The starting design is a 71-residue minibinder whose three helices lie against a DUF5678 domain-containing protein from Spirochaetia.

Starting design: SDEIYYELALQYKEKLEEFLKKAEGNPKLEKLIEEMLEVVEELMKTDPEQAPQNGEAYINYLLQKYPNYFQ

Target: MFELENKYYNEHKEEYRKKYLGKHLVIHGNELKGVYDNDGDAFNEAIKTMKPGTFMIKIVTATDEEEIQRFMSRVYVK

Modelled complex:
């Protein structure tokens, strides 16, 4: 699931880490549909035109390690 | 390391299941959360690294859009 969207993000990853660090991206197919400050705004705008499961939401982190650490910190806060 | 993503996704899936119970009586919201659960479950099988990112986004959207149900 999201094979095209993952390929798209990985191809643009270095550019987006410079342009959109900390932003929440909506990606569908081979297209960046929008850039948002938070998950709620990203999902809210995407759902207006797309069904859940057809778009990927990606948070732009500085490194792959930072992405992992971000999710680990979320688990421990619960 | 792959296990960490799966464990996170499972926690978010469980949270969405809790939210589904809280949404009882609102069929439109129940259907949305059921669709969210389907996506997270499929991602846990096919793209475990992405599963927690989508799961977290769904939870954050629900908290923001429907605070009366979930906060």
């Amino acid at each position: 699931m999201f094979e095209l969207e993952n390929k798209y993000y990985n191809e643009h990853k270095e550019e987006y880490r410079k342009k959109y660090l900390g932003k929440h991206l909506v990606i569908h197919g081979n297209e960046l549909k929008g850039v948002y400050d938070n998950d709620g705004d990203a999902f809210n705008e995407a759902i207006k035109t797309m069904k859940p499961g057809t778009f990927m939401i990606k948070i732009v982190t500085a490194t792959d390690e930072e992405e992992i650490q971000r999710f680990m910190s979320r688990v421990y806060v619960k | 390391s792959d296990e960490i993503y799966y464990e996170l996704a499972l926690q978010y899936k469980e949270k969405l299941e809790e939210f589904l119970k809280k949404a009882e009586g609102n069929p439109k919201l129940e259907k949305l959360i059921e669709e969210m659960l389907e996506v997270v479950e499929e991602l846990m099988k096919t793209d475990p690294e992405q599963a927690p990112q989508n799961g977290e986004a769904y939870i954050n959207y629900l908290l923001q859009k429907y605070p009366n149900y979930f906060q």

The binder's first helix rests on the target helix bearing F71 and V75. Its second meets target F43 and the loop residues M1, F2, P52 and G53. Its third reaches the target strand around I57 and the helices carrying D39 and R74. All structures and outcomes here are computed predictions, not measurements. Each trial makes one swap in the baseline, the best design up to that point.

## Trial 1: Position 39

Does V to Q at position 39 leave the design binding the target better or worse than the baseline?

Prediction: Far worse. Valine, in the second helix, nestles against target M1, P52 and G53. Glutamine loses the contact with that proline, suggesting that a longer, polar side chain fits this spot poorly.

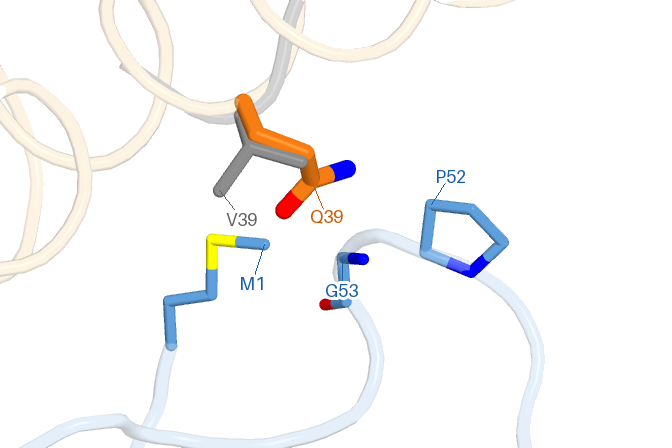
V to Q at position 39 beside target M1, P52 and G53, with the old side chain gray, the new one orange and target residues blue. Here and below, any dashes link polar atoms that lie close in one sampled model; the text goes by what most predictions agree on, which may be fewer bonds.

## Trial 2: Position 60

Would N to K at position 60 leave binding unaffected?

Prediction: No, modelled binding drops. This third-helix asparagine hydrogen-bonds to target D39. Lysine touches D39 without that bond and brings a positive charge near target R74, and either change could explain the loss.

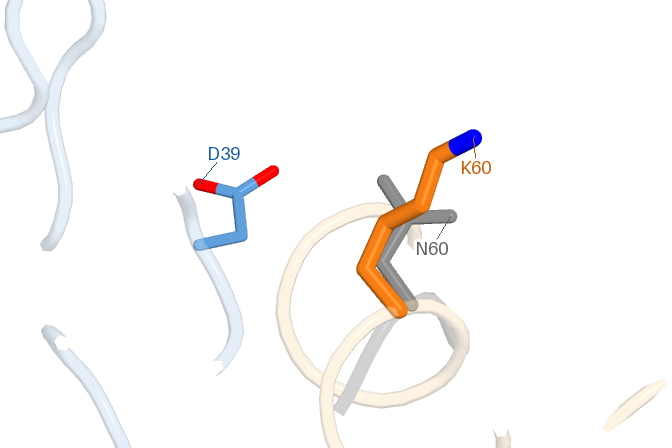
N to K at position 60, with target D39.

## Trial 3: Position 61

Does Y to F at position 61 improve recognition of the target?

Prediction: No, computed recognition worsens. Tyrosine, in the third helix, lies against target G40, F43 and N44. Phenylalanine trades G40 for target I47. The missing hydroxyl may affect how the ring sits.

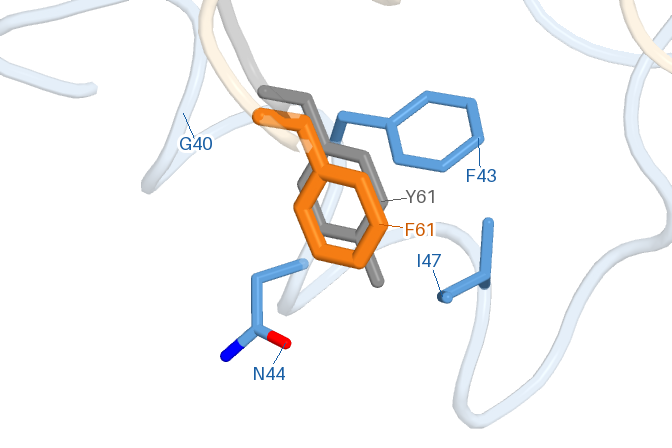
Y to F at position 61, with target G40, F43, N44 and I47.

## Trial 4: Position 61

Could Y to T at position 61 give the binder a tighter hold?

Prediction: No, a looser hold is expected. Threonine gains a hydrogen bond to the backbone of target D39 but no longer reaches target N44, and binder Q64 loses its bond to target D41. A small polar side chain apparently cannot replace the broad ring.

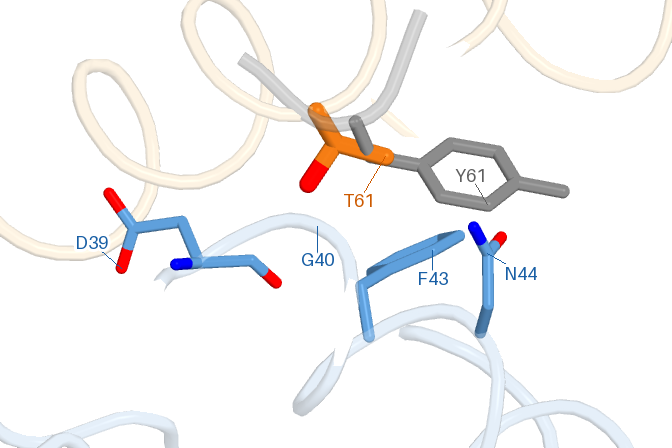
Y to T at position 61, with target D39, G40, F43 and N44.

## Trial 5: Position 52

What is P to S at position 52 likely to do to binding?

Prediction: Likely enhance it, and the swap joins the baseline. Both residues touch target F71 from early in the third helix. Binder E35 now meets target P52, and binder E49 forms a salt bridge with target K58, though it also nears the like-charged target E67. Binder T46 and Q50 lose hydrogen bonds to the target backbone. Removing the rigid proline may let the helix settle differently, but these mixed changes identify no single cause.

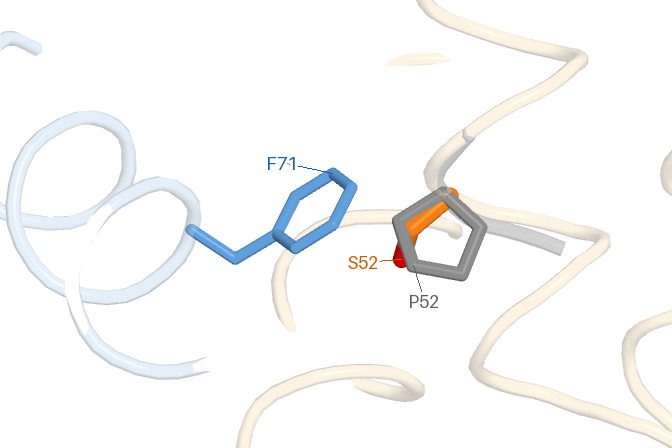
P to S at position 52, with target F71.

## Trial 6: Position 43

Does the variant with L to W at position 43 bind less well than the baseline?

Prediction: Yes, it is predicted to bind far less well. Leucine, in the second helix, fits against target M1 and F2. With tryptophan the binder cannot be placed reliably, so crowding by the larger ring is only a guess.

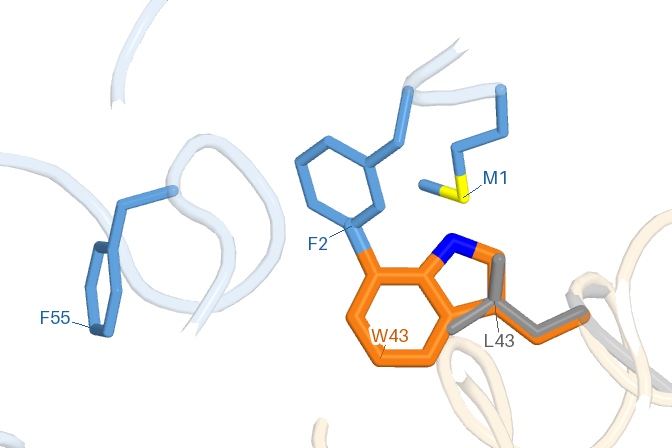
L to W at position 43, with target M1, F2 and F55.

## Trial 7: Position 61

With binder S52 in place, does Y to F at position 61 leave the target bound more or less tightly than by the baseline?

Prediction: Far less tightly. The ring keeps target G40, F43 and N44 and adds I47. Farther off, binder E35, V39 and D47 lose contacts with target P52, M1 and N6, respectively. The local packing does not explain the drop, which may reflect these distant losses.

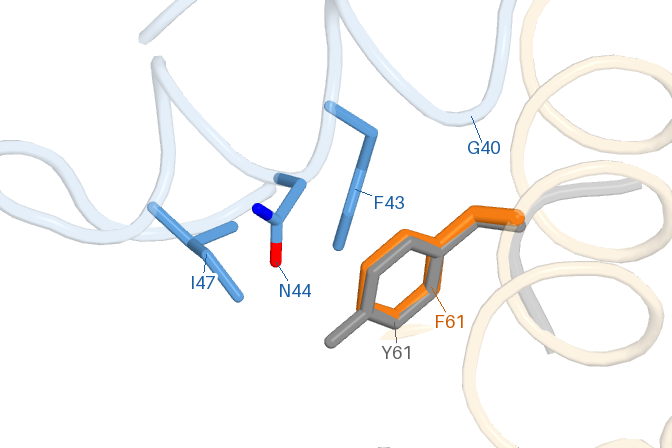
Y to F at position 61 in the binder carrying S52, with target G40, F43, N44 and I47.

## Trial 8: Position 57

Is it true that A to F at position 57 leaves binding unchanged?

Prediction: No, computed binding falls. Alanine tucks the third helix against target D39 and I57. Phenylalanine keeps D39 but exchanges I57 for target F43 and V77. The binder shifts, and its Y5 and L8 come off target F71, suggesting that the original pose has no room for a ring.

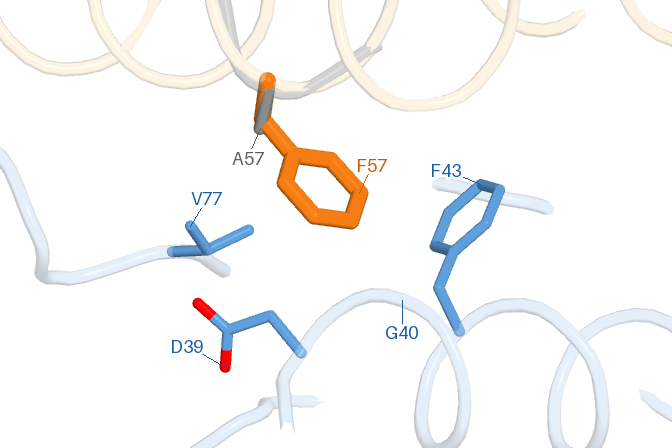
A to F at position 57, with the old binder laid onto the new pose beside target D39, G40, F43 and V77.

## Trial 9: Position 12

Does Y to Q at position 12 help the binder recognize the target?

Prediction: No, modelled recognition worsens sharply. This first-helix tyrosine only grazes target R74, and glutamine makes no lasting contact. Binder L8, D47 and E49 also lose interactions with target R74, N6 and K58, respectively. Direct contact explains little, so the ring may instead support the binder's own shape.

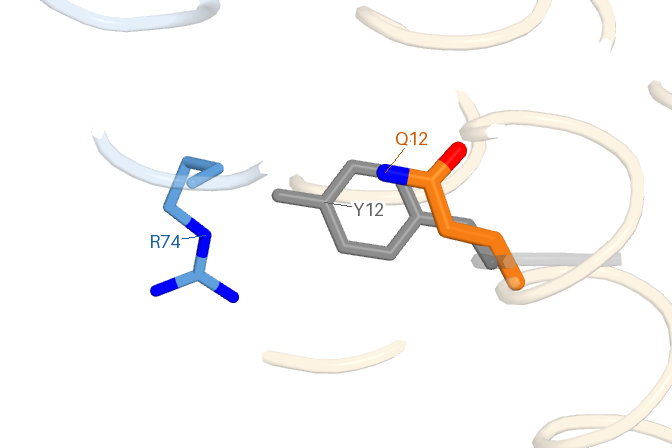
Y to Q at position 12, with target R74.

## Trial 10: Position 50

Could Q to F at position 50 tighten the binder's grip?

Prediction: No, the expected grip is much looser. Glutamine leans on target M56 near the start of the third helix. Phenylalanine often pairs well with methionine, but this variant has no trustworthy bound arrangement, leaving the cause unresolved.

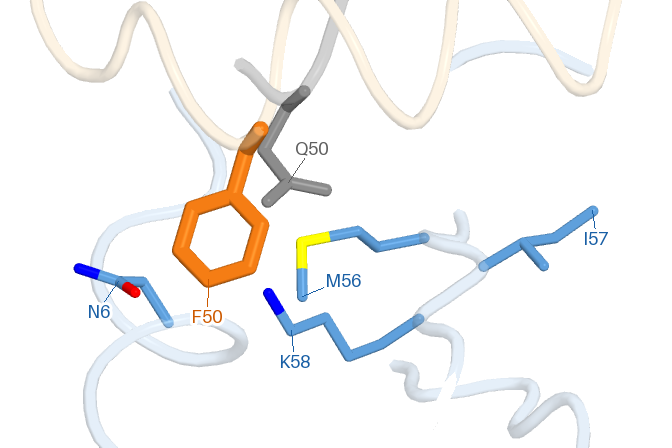
Q to F at position 50, with target N6, M56, I57 and K58.

## Trial 11: Position 39

How is V to L at position 39 likely to affect binding?

Prediction: Likely diminish it greatly. In this baseline valine touches target M1, F2, P52 and G53. Leucine loses F2, while binder L32 and E35 part from target F43 and P52. Since leucine and glutamine both fare badly, valine's compact shape probably matters beyond its hydrophobicity.

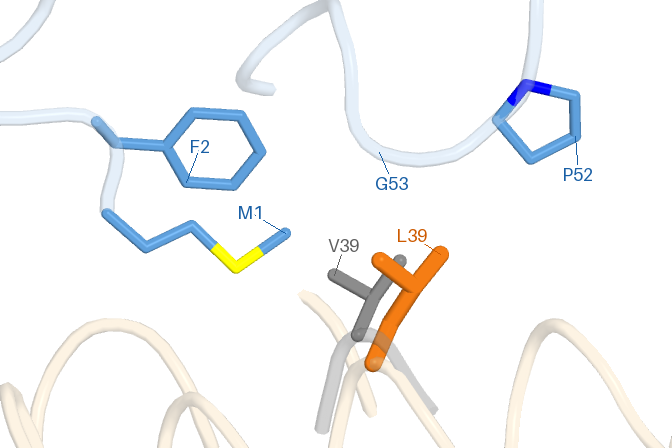
V to L at position 39, with target M1, F2, P52 and G53.

## Trial 12: Position 54

Does N to Q at position 54 make the design bind less well than the baseline?

Prediction: No, it is predicted to bind better, and the swap is carried forward. Asparagine, in the third helix, hydrogen-bonds to the backbone of target I57. Glutamine keeps that bond and also presses against target F2 and M56, plausibly thanks to its extra methylene. New hydrogen bonds join binder Q50 to target N6 and binder Q53 to target K58 and E67, although binder E49 loses its salt bridge.

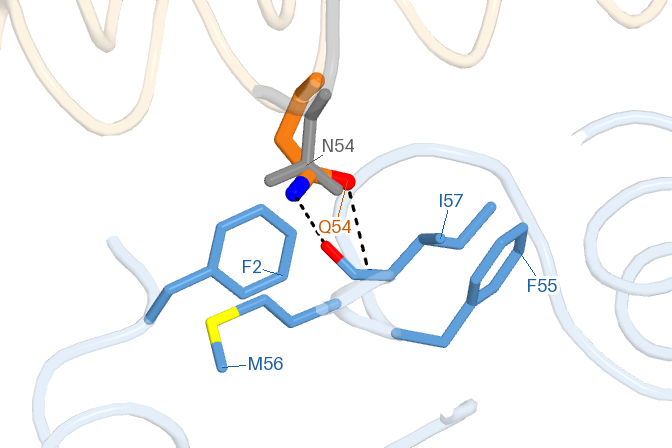
N to Q at position 54, with target F2, F55, M56 and I57.

## Trial 13: Position 49

Is binding better or worse after E to Q at position 49?

Prediction: Neither; modelled binding is about equal, so the baseline stands. This third-helix glutamate sits near the negative target E67, which neutral glutamine merely brushes. Any repulsion there seems to cost little.

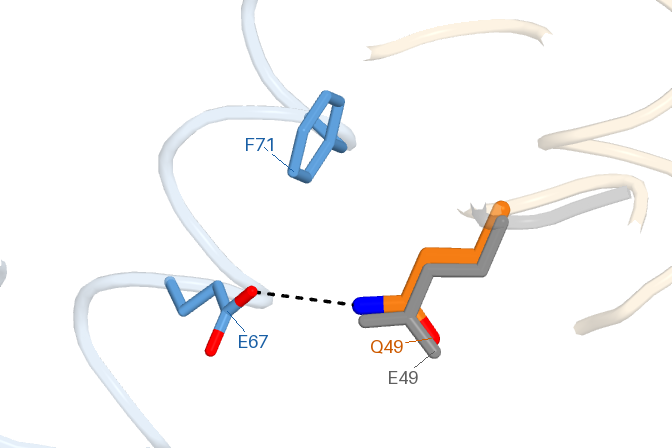
E to Q at position 49, with target E67 and F71.

## Trial 14: Position 65

Would binding be unaffected by K to D at position 65?

Prediction: Yes, essentially unaffected, and lysine stays. It hydrogen-bonds to target N44 from late in the third helix, whereas the shorter aspartate scarcely reaches that residue. The bond appears dispensable.

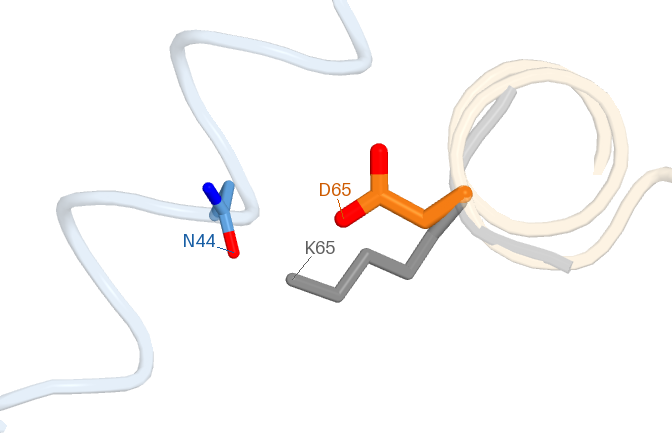
K to D at position 65, with target N44.

## Trial 15: Position 49

Does E to L at position 49 confer better recognition?

Prediction: No, computed recognition is about the same, and the swap is not kept. Leucine removes the like charge near target E67 but only skims it and target F71. Binder Y5 and N60 lose packing against target F71 and D39. As with glutamine, the position seems too loosely engaged to matter much.

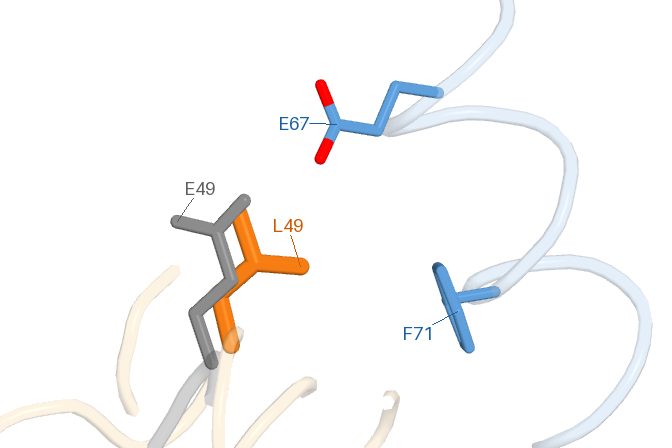
E to L at position 49, with target E67 and F71.

## Trial 16: Position 54

Could Q to D at position 54 strengthen the hold on the target?

Prediction: No, a far weaker hold is expected. Aspartate hardly reaches target F2, M56 and I57, giving up glutamine's packing and backbone bond. Binder Q50 picks up a bond to that backbone but loses its bond to target N6. Aspartate is shorter, charged and lacks an amide hydrogen-bond donor, any of which may hurt.

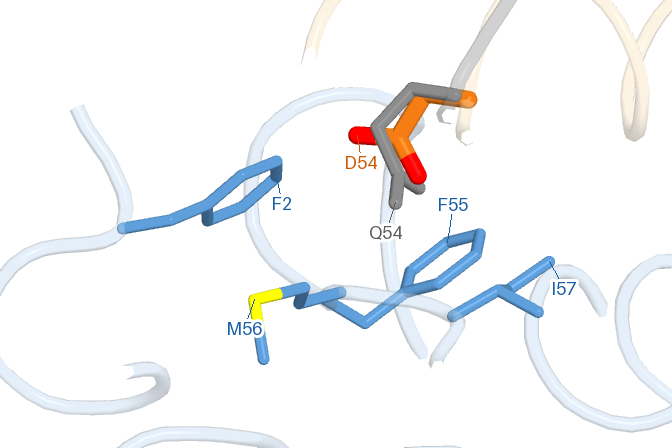
Q to D at position 54, with target F2, F55, M56 and I57.

## Trial 17: Position 54

What is Q to S at position 54 likely to do to binding?

Prediction: Likely weaken it severely. Serine makes only faint contact with target F2 and none with M56 or I57, and binder Q50 loses its bond to target N6. Serine is neutral and can donate a hydrogen bond, so reach is probably what it lacks.

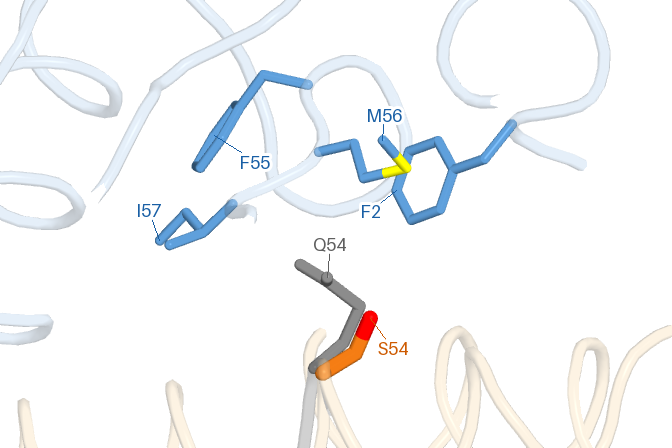
Q to S at position 54, with target F2, F55, M56 and I57.

## Trial 18: Position 47

Does the variant with D to N at position 47 bind less well than the baseline?

Prediction: No, it is modelled to bind about as well, and the baseline is unchanged. Aspartate, in the loop before the third helix, hydrogen-bonds to target N6. Asparagine keeps only a glancing contact, suggesting that this bond contributes little.

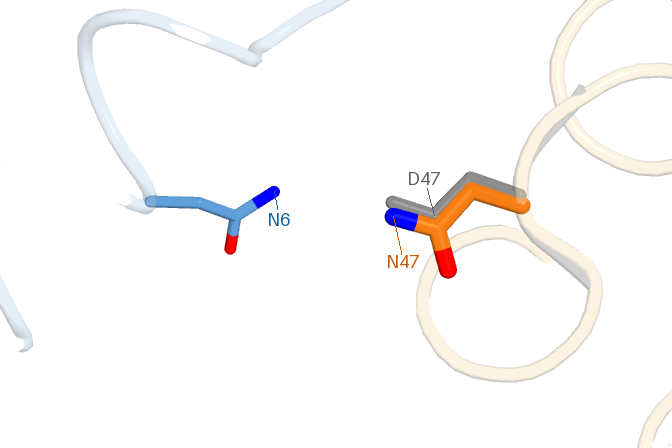
D to N at position 47, with target N6.

## The resulting design

The best design carries P to S at position 52 and N to Q at position 54. It is predicted to bind far better than the start, with a confidently modelled interface.

Final design: SDEIYYELALQYKEKLEEFLKKAEGNPKLEKLIEEMLEVVEELMKTDPEQASQQGEAYINYLLQKYPNYFQ

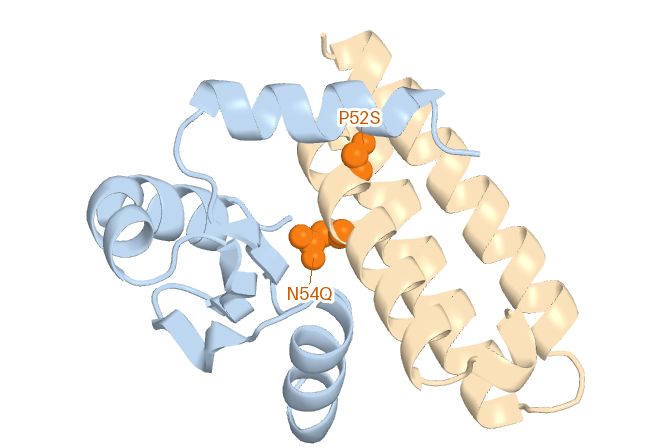
The final complex, with the target pale blue, the binder pale orange and the changed binder side chains, S52 and Q54, as orange spheres.

## What this target wants

The predictions favor a third helix fitted closely to the target. Binder position 54 does best with glutamine, long enough to bond to the target I57 backbone while lying against target F2 and M56. Serine is preferred to proline at binder position 52, beside target F71. Along the same helix, the favored residues are glutamine at 50, a small alanine at 57, asparagine at 60 to bond with target D39, and tyrosine, with both ring and hydroxyl, at 61 over target F43.

In the second helix, compact, nonpolar binder V39 and L43 suit the patch around target M1 and F2. Binder Y12 is worth keeping despite little direct contact, while binder positions 47, 49 and 65 tolerate the swaps tried. The predictions argue against bulky aromatics at binder positions 43, 50 and 57, longer side chains at 39, shorter ones at 54, and lysine at 60 near target R74.